The target was a Pseudonocardia phage tail protein, or possibly one domain of it: MAATPLNVAEPFSALDGLEVVYVPVIAATTNIPTRVEINAGTDLTSEITAWEGFEVEPGEIEIRRLGKRLRGSIPGEITITSGRLDILADRGNDDVRDVLPDGTVGYIVFMDEGDTPTKLMDIWPVRVNRLSKIRSMENATLLRVRFTHDELPVEDIVIPAAV

The starting design was a 74-residue minibinder: SRRSDRRLFNRALPRIARRLRELFPPGTEDWDAYFAYLANSAREAIASGEIKDADDMDAFLDARFRKIRRQLRQ

Predicted starting complex, target first:
Amino acid sequence: MAATPLNVAEPFSALDGLEVVYVPVIAATTNIPTRVEINAGTDLTSEITAWEGFEVEPGEIEIRRLGKRLRGSIPGEITITSGRLDILADRGNDDVRDVLPDGTVGYIVFMDEGDTPTKLMDIWPVRVNRLSKIRSMENATLLRVRFTHDELPVEDIVIPAAV
Amino acid sequence: SRRSDRRLFNRALPRIARRLRELFPPGTEDWDAYFAYLANSAREAIASGEIKDADDMDAFLDARFRKIRRQLRQ
């Protein structure tokens, strides 16, 4: 009897429907938003041109055993690769500068397959460390939002039903 | 303007949540219903011009919470 095969995946990408929402408040200590809290947020999706970070990295403490060639390890400090969003600046200044100025706290919610009930979302508690302008002679002017993280994300949460 | 409307609304949400927490446990049906009511009402009041600045928002929320507290006593 062989191991049960994993399901054959249906691959997808961010171009297929990723939505990113800034949620100003989540009341529950679980950091899981309700439908109404999500609905009160700001959808950043169409304005984001790039992102990086939003990664939990387990640390390791290396161990070396006398007489062994293998270098082992045990769990160490957990770190987060800080999130960054690159967002289009608006010519008329109606853009993310009104949503995520320096020091803003809240949550960045990733919905990899869009805001569809039954699909999954990841919730990232954040504080805006710095919102800065990135000028280019060759590309559109961007607003780069860098975050700090002092809480772990809550991942793979079922999106609540639409109202 | 749309710019100032976004800022005004987003700043109101934590204030709504803070005050509502005094009345209902977060995540309950009552909390959800009142949060949605207050958020939607604030959005509509901003769009109509009833709320133009932070002082208007304070007055708006004070009036709404007085009404809610009155209803809860009945």
């Amino acid at each position: 009897m062989a191991a049960t095969p994993l399901n054959v995946a249906e691959p997808f990408s961010a171009l297929d429907g990723l939505e990113v929402v800034y949620v100003p408040v989540i009341a529950a200590t679980t950091n899981i938003p309700t439908r109404v809290e999500i609905n009160a947020g700001t959808d950043l999706t169409s304005e984001i041109t790039a992102w990086e970070g939003f990664e939990v990295e387990p640390g390791e403490i290396e161990i070396r055993r006398l007489g062994k060639r293998l270098r082992g390890s045990i769990p160490g400090e957990i770190t987060i690769t800080s999130g960054r969003l690159d967002i289009l600046a608006d010519r008329g200044n109606d853009d993310v500068r009104d949503v995520l100025p320096d020091g803003t706290v809240g949550y960045i919610v990733f919905m990899d397959e869009g805001d569809t009930p039954t699909k999954l979302m990841d919730i990232w508690p954040v504080r805006v460390n710095r919102l800065s302008k990135i000028r280019s002679m060759e590309n559109a002017t961007l607003l780069r939002v860098r975050f700090t993280h002092d809480e772990l994300p809550v991942e793979d949460i079922v999106i609540p039903a639409a109202v | 303007s749309r710019r100032s409307d976004r800022r005004l609304f987003n700043r109101a949400l934590p204030r709504i949540a803070r005050r509502l927490r005094e009345l209902f446990p977060p995540g309950t049906e009552d909390w959800d219903a009142y949060f949605a009511y207050l958020a939607n009402s604030a959005r509509e009041a901003i769009a109509s011009g009833e709320i133009k600045d932070a002082d208007d928002m304070d007055a708006f929320l004070d009036a709404r919470f007085r009404k809610i507290r009155r209803q809860l006593r009945q």

The site on the target ran from an apolar loop (P24, V25, A27) and a helix (V36, E37, A40) to the acidic D94 and D98. Binder L13, W31 and F35 lay against the loop and helix, while R2, R3, R6 and R7 formed salt bridges with the aspartates. All structures and binding effects here were computed, not measured.

Changed positions are the binder's, and each trial was compared with the incumbent, the best design so far.

In trial 1, with R to Y at position 3 and R to E at position 21, the binder was predicted to bind less strongly. R3 had paired with target D98, and R21 had grazed target A27. The variant had no reliable pose, so the cause remained unclear.

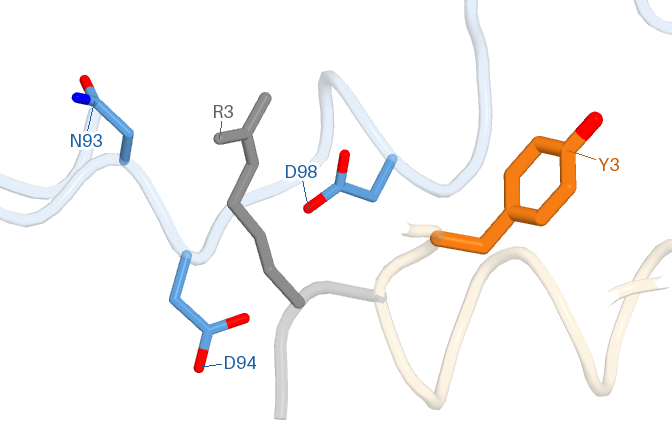
R to Y at position 3 near target N93, D94 and D98, with the old side chain gray, the new one orange and the target blue. These views use one predicted model apiece and draw its polar contacts as dashes; the text follows the consensus of the predictions, so the two can differ.

In trial 2, A to V at position 36 and D to E at position 62 made predicted binding little different. The valine met target V36, as the alanine had, and position 62 made no lasting contact. The incumbent stayed.

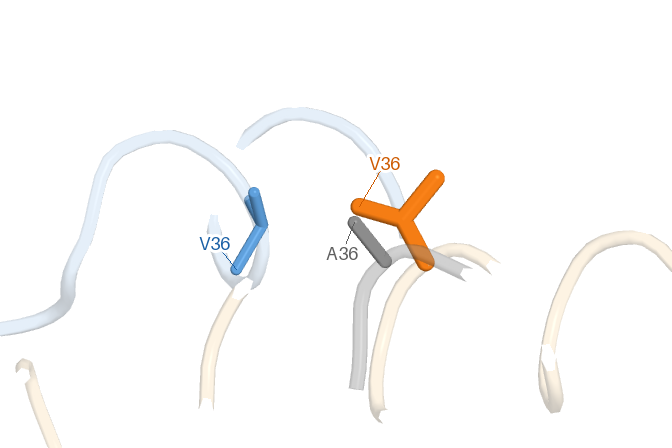
A to V at binder position 36, beside target V36.

In trial 3, R to E at position 6 with L to E at position 13 was very harmful to predicted binding. No dependable pose emerged. R6 had paired with target D94 and L13 had covered target P24 and A40, so the glutamates probably brought repulsion, an unfavorably buried charge, or both.

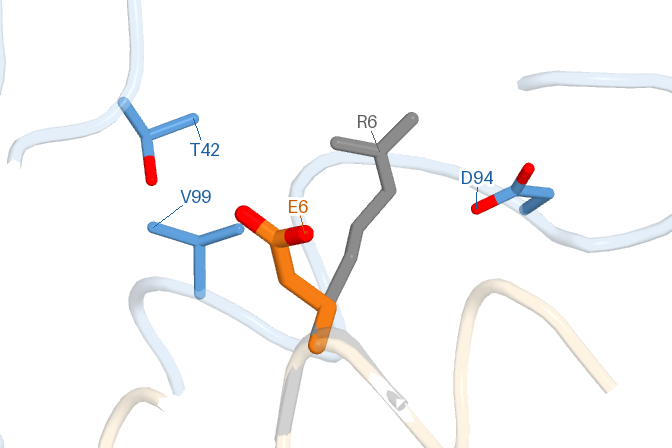
R to E at position 6, with target T42, D94 and V99.

Trial 4 combined N to F at position 10 with A to Q at position 36; the computed effect on binding was unfavorable. N10 had brushed target P24, T42, D98 and V99, and A36 had rested on target V36. Either larger residue may have crowded the interface, but the pose was too uncertain to tell.

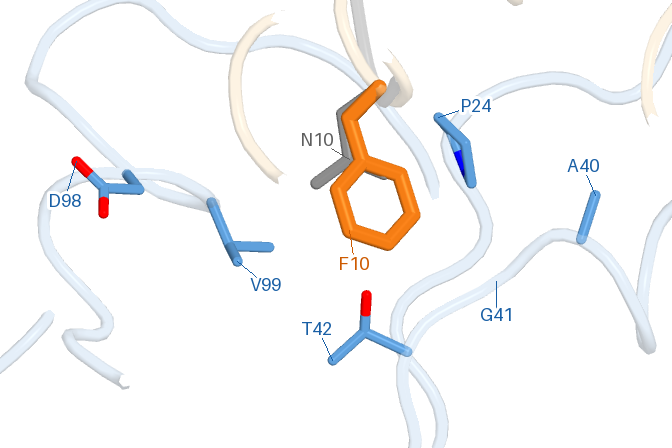
N to F at position 10, among target P24, T42, D98 and V99.

In trial 5, R to E at position 3 seemed to enhance predicted affinity, giving a new incumbent. Position 3 lost its hold on target N93 and D98, and binder R2 let go of D94, while binder R7 and N10 settled against target D98 and P24. Those lost salt bridges were apparently dispensable, and the gain may have come from the reseated first helix.

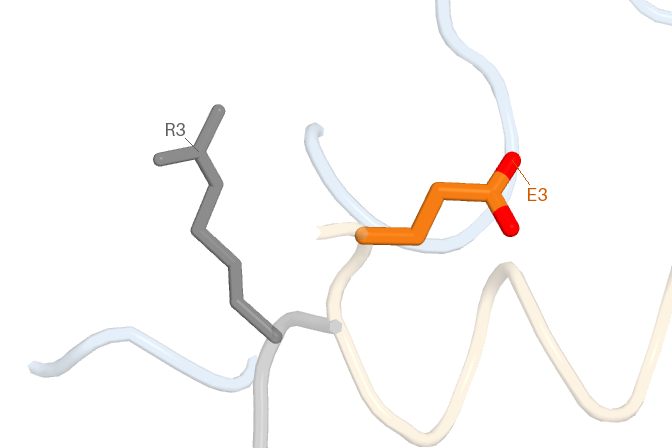
R to E at position 3, with no target residue near enough to draw.

In trial 6, with S to M at position 4, the binder was expected to bind far less strongly. The incumbent's serine hydrogen-bonded to target D98. Methionine has no hydroxyl to offer a carboxylate, which may explain why no convincing pose remained.

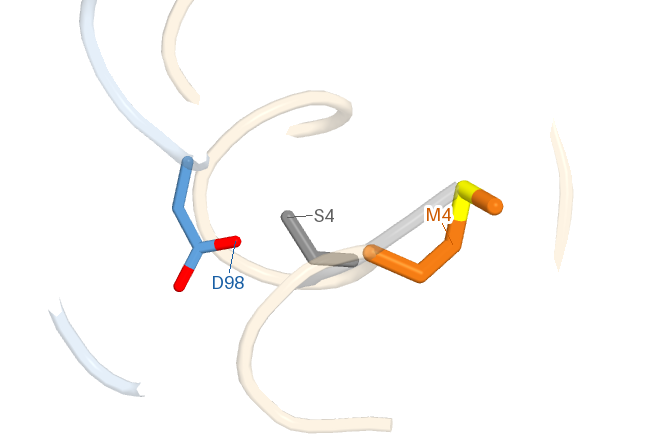
S to M at position 4, beside target D98.

In trial 7, A to G at position 17 made modelled binding much weaker. The alanine's methyl had pressed on target V25, which glycine scarcely reached, and binder N10 lost target P24. Glycine may also have loosened the first helix.

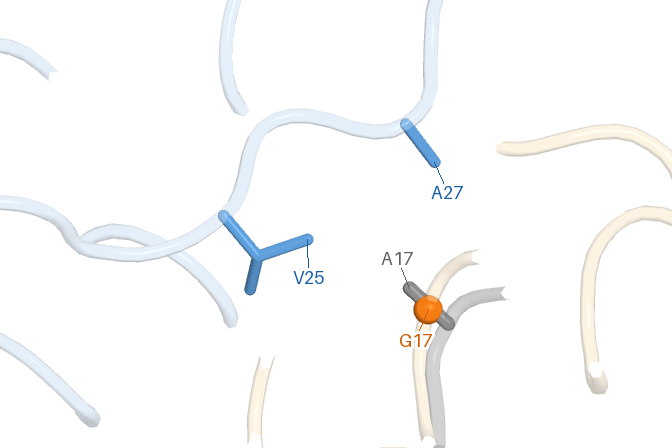
A to G at position 17, near target V25 and A27.

In trial 8, N to Q at position 10 with W to Y at position 31 was beneficial for predicted binding, and both entered the incumbent. Glutamine kept target P24, reached Y22 and V99, and hydrogen-bonded to the V99 backbone. Tyrosine, in the second helix, kept the ring contact with target A27 and added a hydrogen bond to E37. This trial alone could not divide the credit.

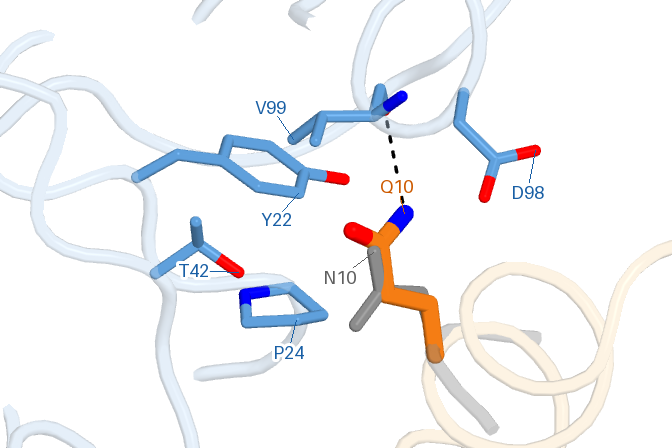
N to Q at position 10, with target Y22, P24 and V99.

Trial 9 paired F to M at position 35 with R to H at position 43; the computed effect was strongly unfavorable, and the pose unresolved. F35 had spanned target V25, V36, E37 and A40, whereas R43 only skimmed A40. Losing the broad, rigid ring was the likelier cause.

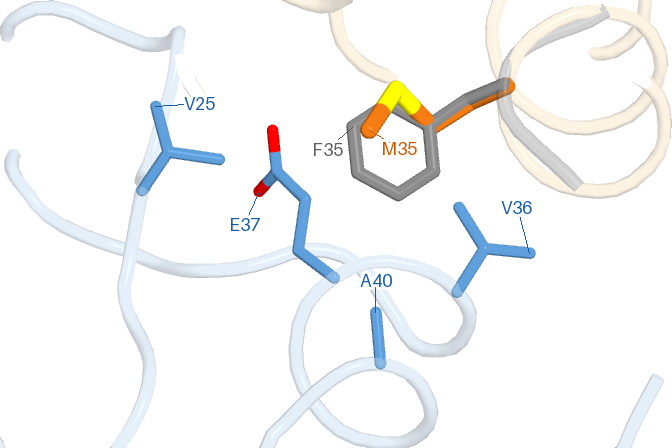
F to M at position 35, against target V25, V36, E37 and A40.

In trial 10, R to D at position 7 with Q to M at position 10 seemed to diminish predicted affinity sharply. R7 had lain along target D98 and P101, where aspartate would probably be repelled, and methionine could not repeat Q10's hydrogen bond to target V99. No trustworthy pose was found.

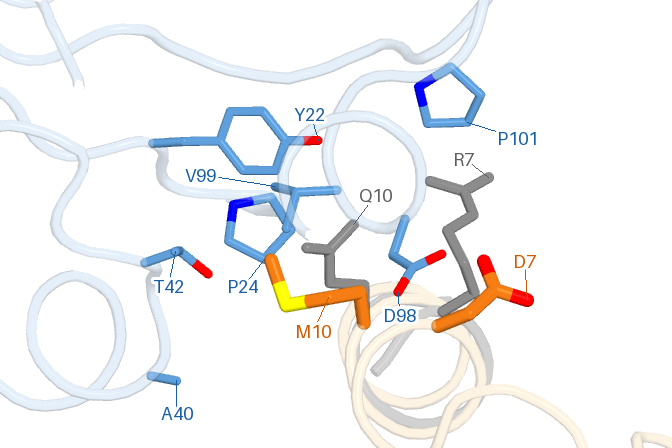
R to D at position 7 and Q to M at position 10, near target P24, D98, V99 and P101.

In trial 11, with D to Q at position 32 and F to V at position 35, the binder was predicted to bind far less strongly. D32 had touched target V36, and valine was probably too short to cover the surface under F35. The pose was again uncertain, and F35 had again not been changed alone.

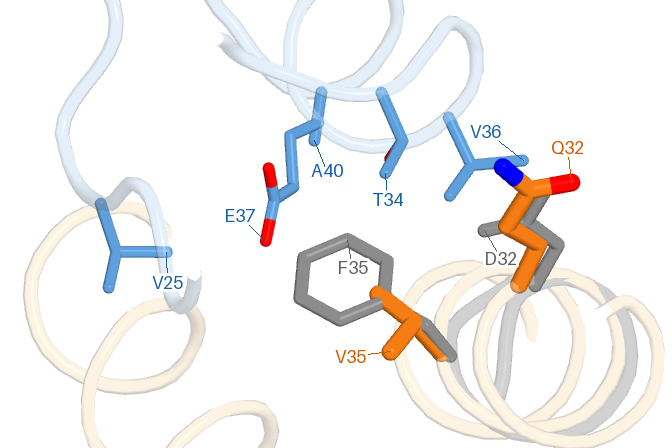
D to Q at position 32 and F to V at position 35, near target V25, V36, E37 and A40.

In trial 12, S to R at position 4 and N to D at position 40 made expected binding much weaker. Position 40 stayed clear of the target. Despite its charge, the arginine did not take over serine's bond to target D98, and binder E3 moved close to that like-charged residue. As in trial 6, a small hydrogen-bond donor appeared to suit position 4.

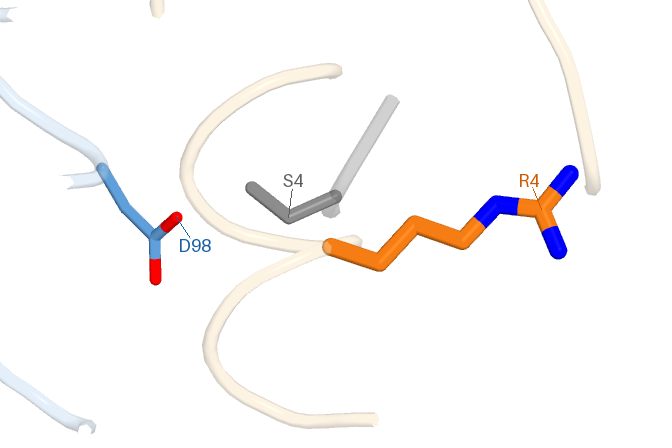
S to R at position 4, near target D98.

In trial 13, L to F at position 13 with A to V at position 17 was very harmful to modelled binding. The original residues had fitted against target P24, A40 and V25. No credible pose survived, suggesting that one or both sites lacked room for extra bulk.

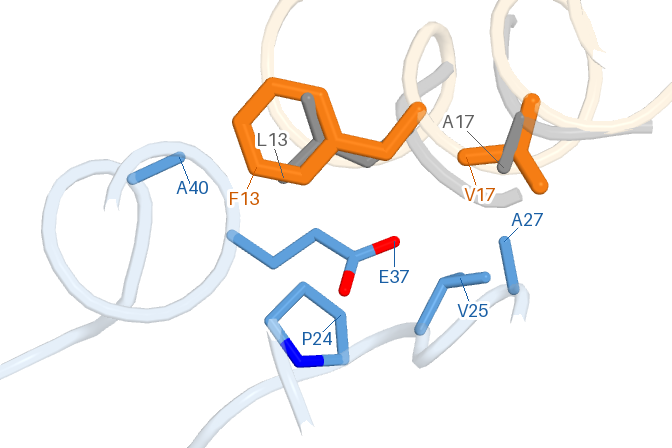
L to F at position 13 and A to V at position 17, with target P24, V25 and A40.

Trial 14 changed L to I at position 13; the predicted effect was strongly unfavorable. Isoleucine kept target P24 and A40 and even added V25. However, binder R7 left target P101, and Q10 traded target Y22 and the V99 backbone for bonds to A40 and T42. Branching nearer the backbone may have shifted the helix, so shape seemed to matter as well as hydrophobicity.

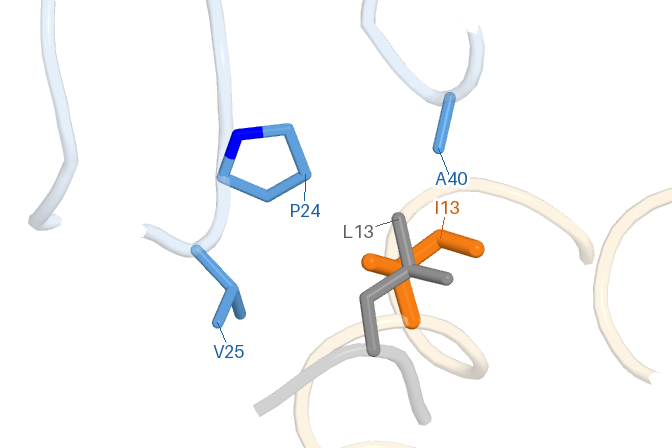
L to I at position 13, with target P24, V25 and A40.

In trial 15, Q to N at position 10 seemed to leave predicted affinity about intact, and the incumbent kept glutamine. Asparagine retained target P24 but lost Y22 and V99. Those extra contacts apparently counted for little, pointing to Y31 as the main source of the gain in trial 8.

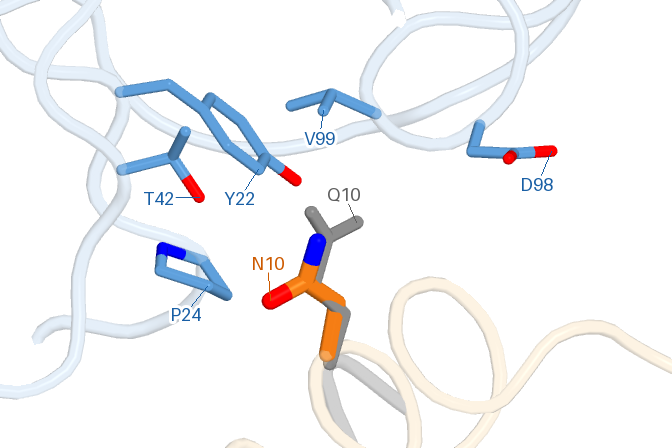
Q to N at position 10, near target Y22, P24 and V99.

In trial 16, with F to M at position 65, the binder was predicted to bind more strongly, and this became the incumbent. Neither residue, in the third helix, had steady contact with the target, and binder A36 slipped off target V36. The contacts did not explain the gain.

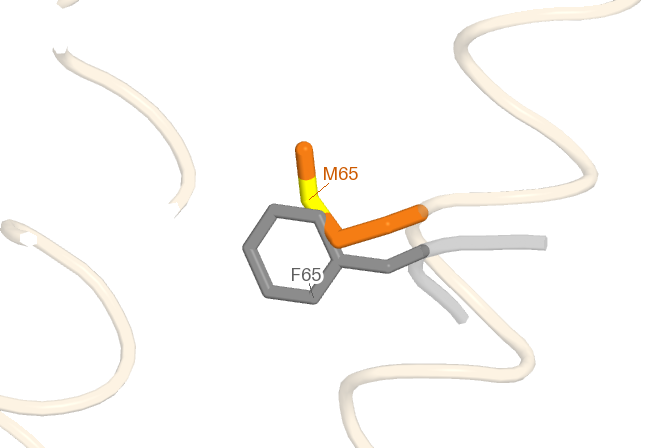
F to M at position 65, with no target residue close enough to show.

In trial 17, P to V at position 14 and A to V at position 36 made predicted binding stronger, and both were kept. Proline had touched target V25; valine also covered P24 and could have made the helix more regular. Binder V36 restored contact with target V36 and binder R21 reached A27, although L13 lost target P24 and F35 lost V25. The change at position 36 had done little in trial 2, in a different background, so V14 was a plausible but unproven source of the gain.

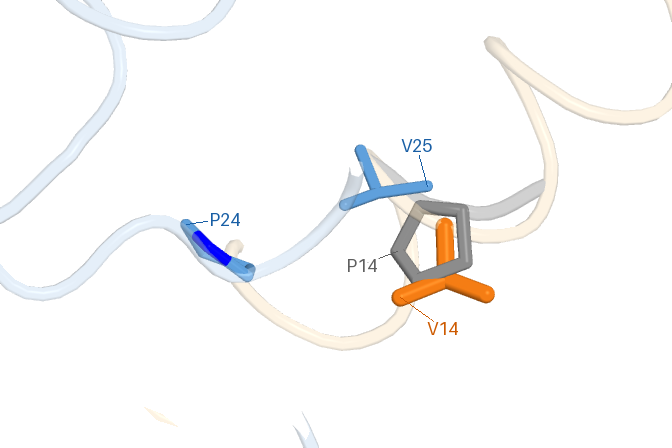
P to V at position 14, against target P24 and V25.

The best design carried E3, Q10, V14, Y31, V36 and M65, and was predicted to bind far better than the start, with a confidently modelled interface: SRESDRRLFQRALVRIARRLRELFPPGTEDYDAYFVYLANSAREAIASGEIKDADDMDAFLDARMRKIRRQLRQ

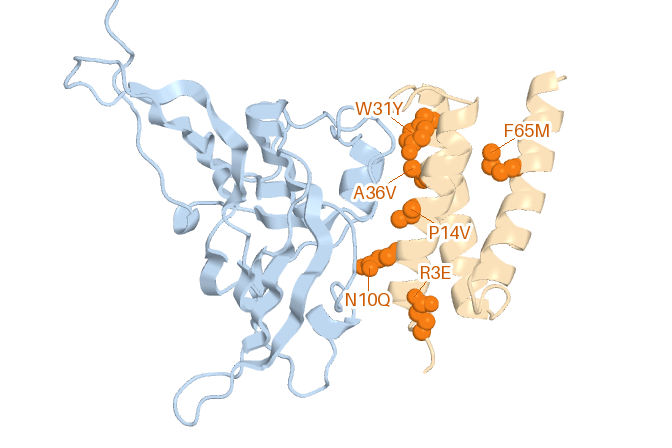
The final complex, target pale blue and binder pale orange, with side chains that differ from the start as orange spheres.

At the target's acidic end, the predictions favored a small hydroxyl at binder position 4 for D98, arginines at 6 and 7 along D94, D98 and P101, and an amide of either length at 10. Across target P24, V25 and A40, they favored closely fitted apolar residues: leucine at 13, alanine at 17 and probably valine at 14. Against target A27, V36 and E37, they favored tyrosine at 31, offering both a ring and a hydrogen bond, and phenylalanine at 35.

They disfavored long side chains at 4, isoleucine at 13 and glycine at 17. With less certainty, because the changes came in pairs, they also disfavored acids at 6, 7 or 13, added bulk at 13 or 17, and loss of the ring at 35.